# Engineering a nanobody against NifW

The target was the nitrogenase-stabilizing/protective protein NifW from an unclassified Agarivorans.

Target sequence: MLVHAIEDPKLQQQIANLSSAESFLEFFKVSYQPNLLQVKRVVYLRLLGQVLSEQQCSNFNEFKAAVAKAYCLLEKGVVLAHAAPACKTCSGC

Starting nanobody, numbered sequentially along its chain: QVQLVESGGGLVQAGGSLRLSCAASRSSSRISGMGWYRQAPGKQRELVADILSPVLINYADSVKGRFTIARDNAKNTAYLQMNSLKPEDTAVYYCNAYTSSNPEESLWGQGTQVTVSS

All structures and effects on binding described here were computed by a prediction model, not measured in a laboratory.

## Step 1: E104D

The CDR3 edit E104D gave much lower predicted affinity, so the starting design remained the baseline. E104 had formed a salt bridge with target K40 and rested against target V43, whereas the variant could not be placed reliably. Aspartate keeps the charge but is one methylene shorter, which suggests that reach mattered.

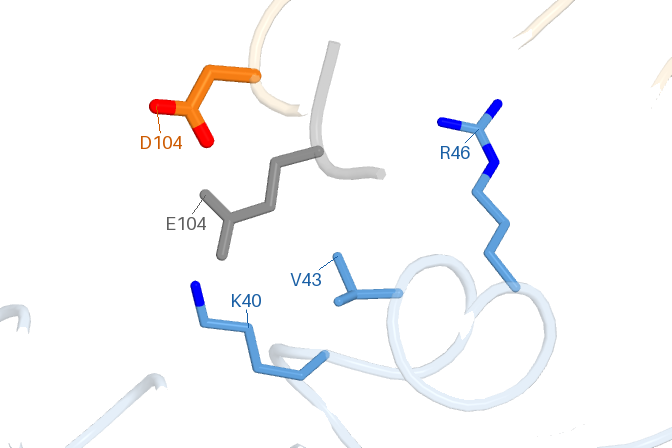
E104D overlaid on the earlier pose, with the old side chain gray, the new one orange and target K40, V43 and R46 blue. Dashes in these pictures mark polar contacts in a single prediction; the text goes by what most predictions agree on, which may be fewer bonds.

## Step 2: N58L

With N58L in CDR2, predicted affinity was higher, and the variant became the baseline. Asparagine had only grazed target L18 and S19, but leucine packed against target F24 and L45, a hydrophobic pair that plausibly suited it better. The pose shifted, and binder S53 gained hydrogen bonds to target S53 and the G49 backbone, while binder S100 lost its backbone bond to target Q50.

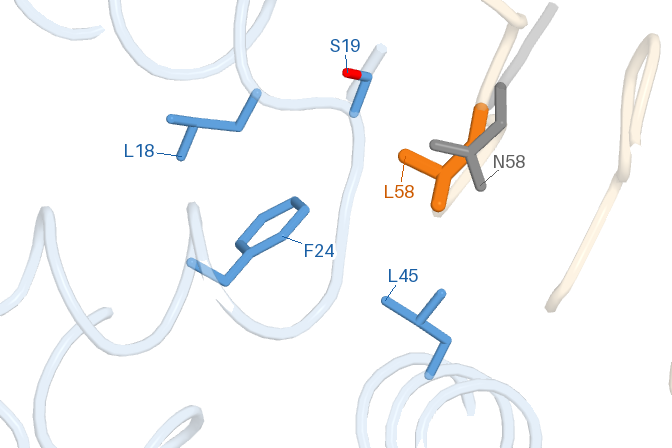
N58L with target L18, S19, F24 and L45.

## Step 3: S106D

S106D, in CDR3, lowered predicted affinity sharply and was discarded. Serine had hydrogen-bonded to target R46, and with aspartate no dependable pose emerged. A carboxylate might seem a natural partner for arginine, but this site may have required serine's small hydroxyl group.

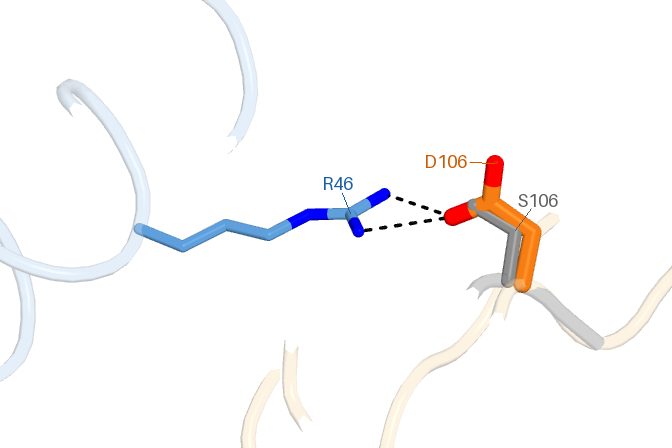
S106D beside target R46.

## Step 4: E104D

E104D was tried again, now alongside L58, and predicted affinity was lower than the baseline's. Aspartate kept the salt bridge to target K40 but lost the packing against target V43, although binder Y37 gained contact with target V42. Glutamate was retained, and its longer carbon chain apparently supplied something that charge alone did not.

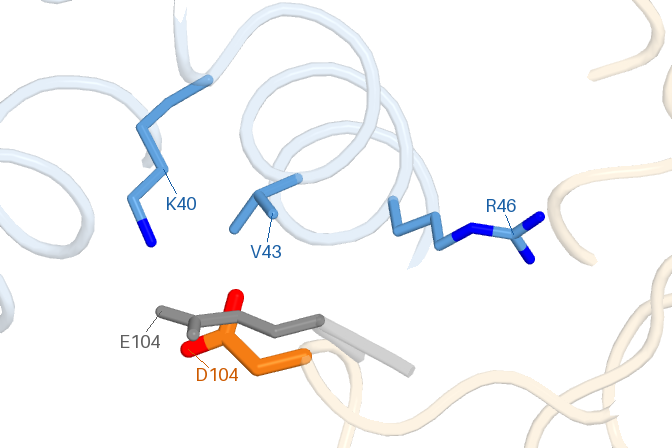
E104D with target K40, V43 and R46.

## Step 5: V55A

The CDR2 edit V55A raised predicted affinity and was carried forward. Valine had touched target V3, H4, L52 and S53 and shared a backbone hydrogen bond with V3. Alanine kept only the packing against target L52 and S53, while binder K64 gained a hydrogen bond to the backbone of target A16. The smaller side chain may have eased the loop's fit despite touching less.

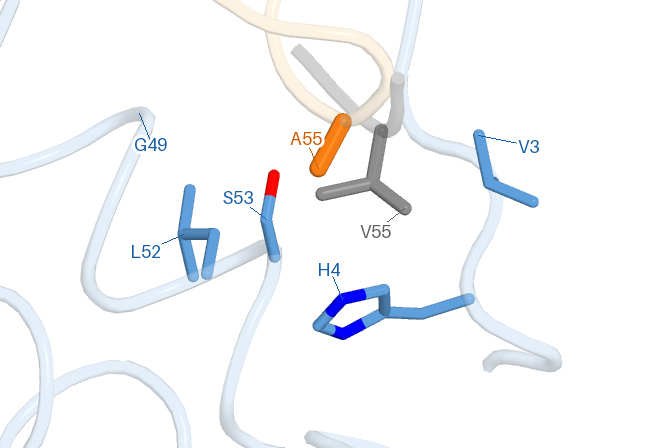
V55A among target V3, H4, G49, L52 and S53.

## Step 6: S32G+P103I

S32G in CDR1 and P103I in CDR3 together gave higher predicted affinity, and both entered the baseline. Position 32 had no stable target contact before or after. I103 kept proline's backbone hydrogen bond to target R46 and added packing against target R46, L47 and V79. The backbone of binder A55 also gained hydrogen bonds to target V3 and S53. Either the added nonpolar surface or glycine's flexibility could have helped, and this step did not separate them.

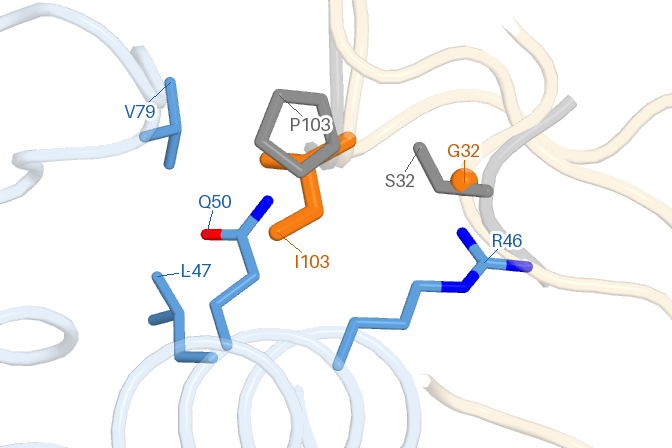
S32G+P103I with target R46, L47, Q50 and V79.

## Step 7: A97F

After A97F, at the base of CDR3, predicted affinity was far lower, and alanine stayed. It had lightly brushed target R46, whereas phenylalanine found no lasting partner, and binder A55 lost its backbone bond to target V3. The bulky ring may have disturbed the nanobody's own packing.

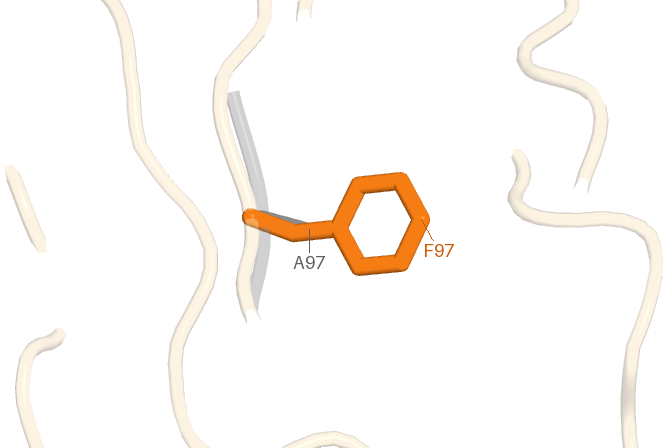
A close-up of A97F.

## Step 8: I103T

The CDR3 edit I103T produced a large drop in predicted affinity and was rejected. Threonine lost isoleucine's packing against target R46, L47 and V79, along with the backbone bond to R46. Binder S53 also lost its hydrogen bonds. Both side chains branch at the beta carbon, so threonine's polarity or smaller nonpolar surface was the likelier cause.

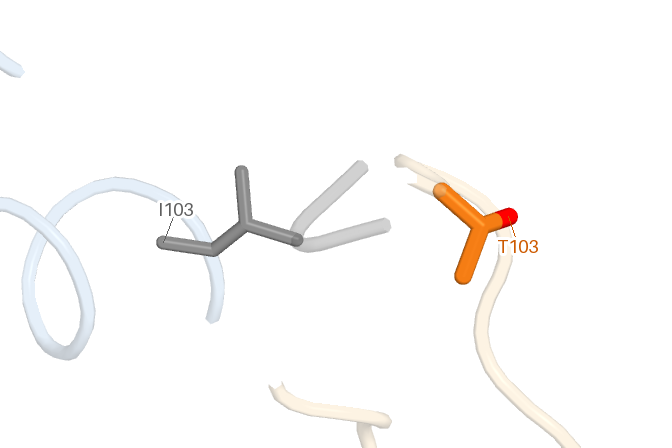
I103T, with the old binder overlaid on the new pose.

## Step 9: Y98R

Y98R, also in CDR3, left predicted affinity much lower and was not kept. Tyrosine had lain against target R46, but arginine met target V3 and Q12 in a different pose. An aromatic ring is a good neighbor for arginine, and replacing it with another positive charge probably repelled R46.

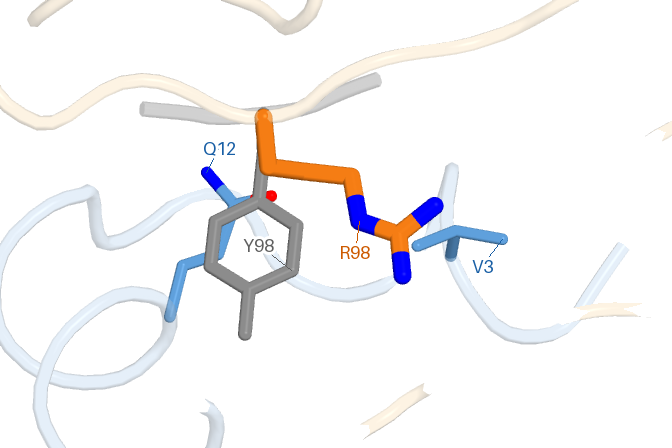
Y98R near target V3 and Q12, with the old binder overlaid on the new pose.

## Step 10: S106V

With S106V in CDR3, predicted affinity fell steeply, and the baseline stood. Valine could not reproduce serine's hydrogen bond to target R46 and scarcely reached that residue. CDR2 also lost contacts with target L2 and V3. Taken with S106D, this suggested a need for a small, neutral hydrogen-bonding side chain.

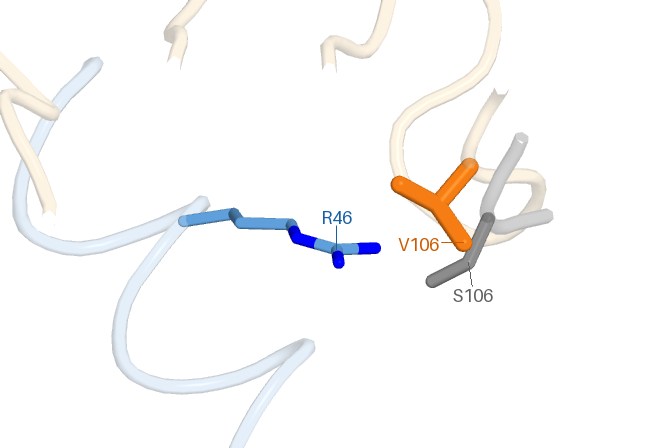
S106V beside target R46.

## Step 11: E104A+S106G

The CDR3 pair E104A+S106G gave far lower predicted affinity and was dropped. Alanine gave up the salt bridge to target K40 and the packing against target V43 and V79, while glycine lost the hydrogen bond to target R46. In the shifted pose, a new salt bridge from binder D50 to R46 evidently did not compensate. Each edit's share of the loss was unresolved.

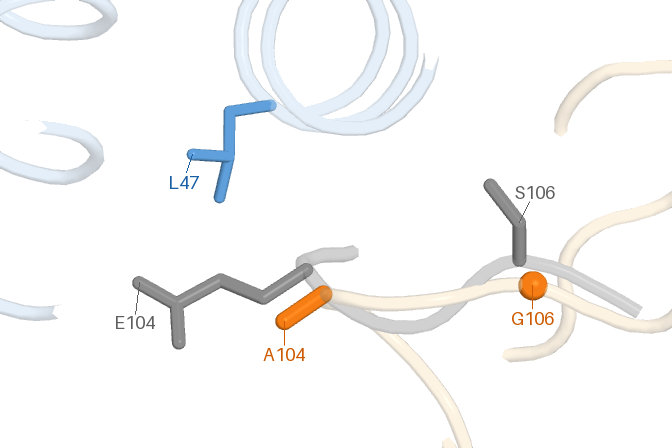
E104A+S106G near target L47, with the old binder overlaid on the new pose.

## Step 12: S53N+Y59D

Combining S53N and Y59D in CDR2 lowered predicted affinity, so neither was retained. Binder N53 preserved the hydrogen bonds to target G49 and S53 but leaned on target L52 instead of G49. Position 59 only skimmed target S19 in either form. The pose moved and binder A55 lost its backbone hydrogen bonds, a possible cause that could not be assigned to either edit alone.

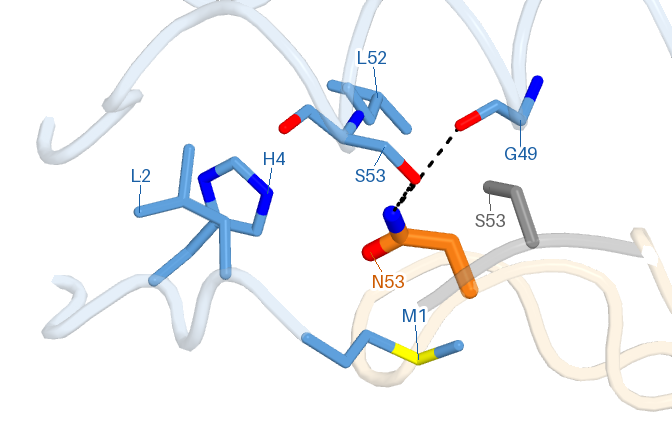
S53N with target M1, L2, H4, G49, L52 and S53, the old binder overlaid on the new pose.

## Step 13: L52M+L56K

For L52M+L56K, both in CDR2, predicted affinity was much lower, and the leucines stayed. Binder L52 had packed against target L45 and R46, and binder L56 against target L2, L48 and G49. The variant had no reliable placement. Putting charged lysine on a nonpolar surface was a plausible cost, though flexible methionine may also have contributed.

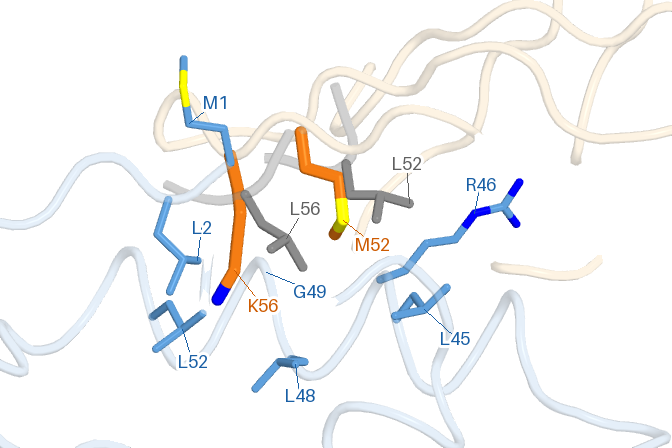
L52M+L56K overlaid on the earlier pose, with target M1, L2, L45, R46, L48, G49 and L52.

## Step 14: E105D

E105D in CDR3 left predicted affinity essentially unchanged and was not adopted. Both acids made only glancing contact with target R46, although binder I103 lost its contact with target V79. The shortening that was costly at position 104 was tolerated here, probably because position 105 contributed little to the interface.

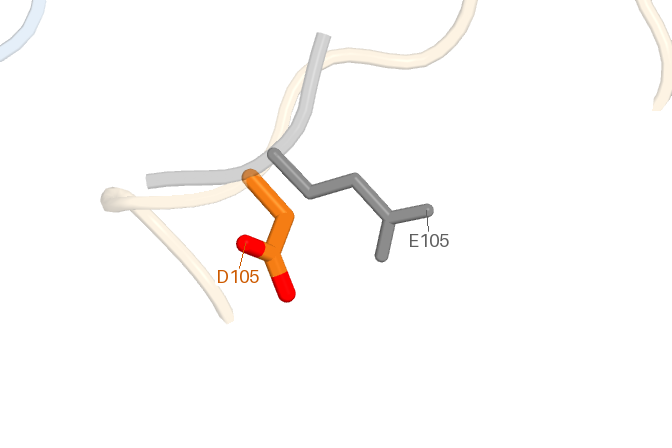
A close-up of E105D.

## Step 15: N96Y

N96Y, at the start of CDR3, resulted in lower predicted affinity and was set aside. Asparagine and tyrosine each hardly met target R46, and nothing changed elsewhere in the interface. The contacts did not explain the decline.

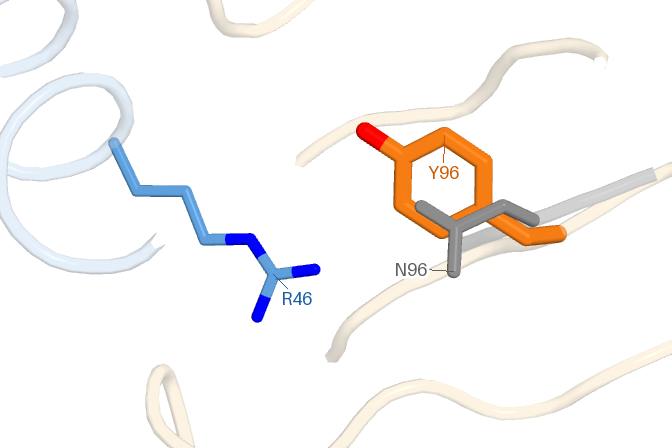
N96Y beside target R46.

## Step 16: L58I+I103P

With L58I in CDR2 and the reversion I103P in CDR3, predicted affinity was about the same, and the baseline was kept. I58 still touched target F24 but exchanged target L45 for S19. P103 retained the backbone bond and packing with target R46 but lost target L47 and V79. Unless the edits offset each other, isoleucine's extra contacts at 103 mattered little, a further reason not to credit P103I alone in step 6.

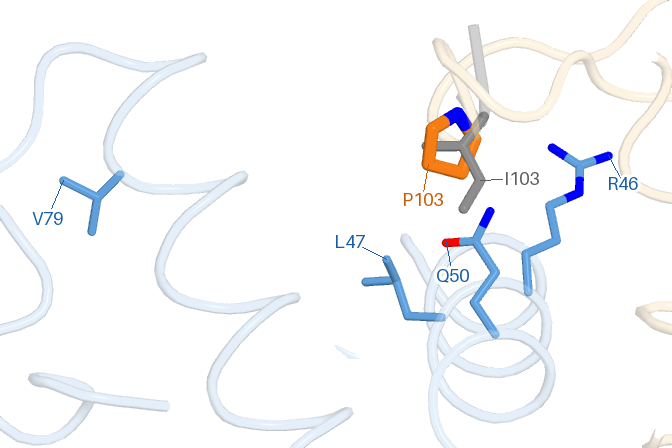
I103P with target R46, L47, Q50 and V79.

## Step 17: L52D

The CDR2 edit L52D made predicted affinity far lower and was rejected. Leucine had rested on target L45 and R46, while the aspartate variant yielded no trustworthy pose. Despite the nearby positive charge, this site seemed to call for nonpolar packing, and burying a carboxylate against L45 would be costly.

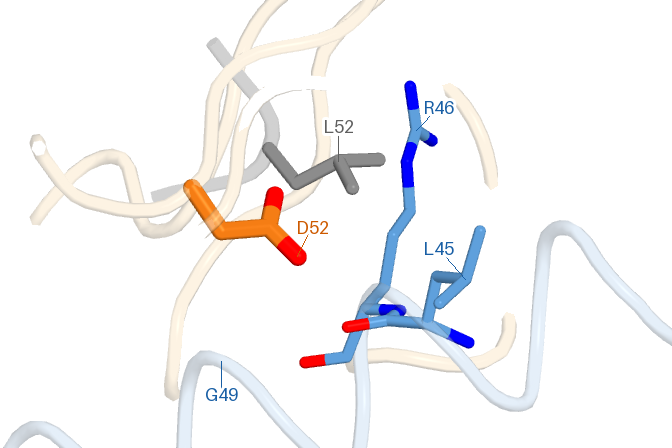
L52D with target L45, R46 and G49.

## Step 18: P54S

Following P54S in CDR2, predicted affinity was lower, so proline remained. Neither residue made more than marginal contact with the target, yet neighboring binder A55 lost its backbone bonds to target V3 and S53. Proline's rigid ring may have held the loop in the shape those bonds required.

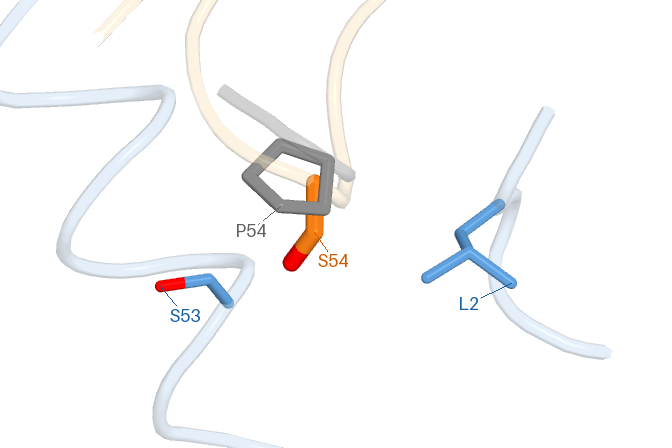
P54S near target L2 and S53.

## Step 19: L56N

L56N in CDR2 brought much lower predicted affinity and was discarded. Leucine had covered target L2, L48 and G49, whereas asparagine touched target L52 in a shifted pose, and binder S53 lost its hold on target G49. The two side chains are similar in size, so this pointed to a need for hydrophobicity, consistent with step 13.

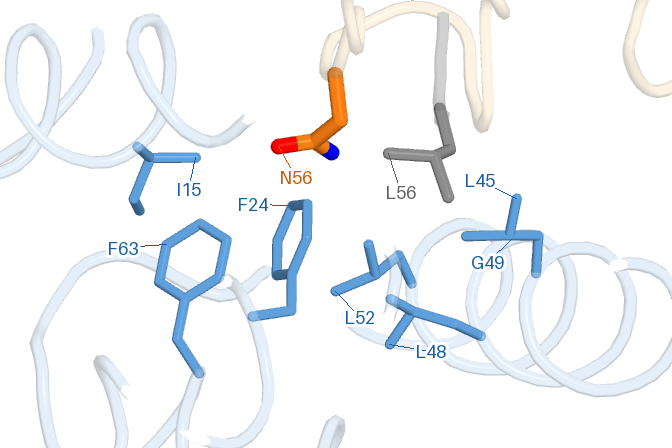
L56N with target I15, F24, L45, L48, G49, L52 and F63, the old binder overlaid on the new pose.

## The final design

The best design was the baseline reached in step 6, carrying S32G+V55A+N58L+P103I. Its predicted affinity was much higher than the starting nanobody's, and its interface was modelled with confidence.

Final sequence: QVQLVESGGGLVQAGGSLRLSCAASRSSSRIGGMGWYRQAPGKQRELVADILSPALILYADSVKGRFTIARDNAKNTAYLQMNSLKPEDTAVYYCNAYTSSNIEESLWGQGTQVTVSS

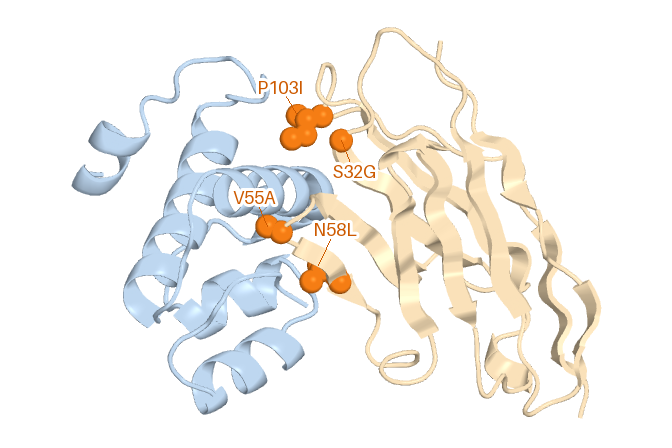
The final complex, with the target pale blue, the binder pale orange and the side chains that differ from the start as orange spheres.

## What NifW wants from a binder

In CDR2, the predictions favored hydrophobic side chains at binder positions 52, 56 and 58, covering target L2, F24, L45 and L48. Leucine served at all three. Among them, the preferred loop had binder S53 hydrogen-bonding to target G49 and S53, a rigid P54, and a small A55 whose backbone paired with target V3.

In CDR3, the predictions favored surrounding target R46 with an aromatic ring at 98, a nonpolar residue at 103 (isoleucine, or possibly proline) and serine's hydroxyl at 106. Position 104 did best with glutamate, long enough both to pair with target K40 and to pack against target V43.

The predictions disfavored polar or charged replacements at the hydrophobic positions, positive charge at 98, bulky rings at 96 and 97, and a shorter side chain at 104. They also gave no support to adding an acid simply because target R46 was near: aspartate at either 52 or 106 sharply lowered predicted affinity.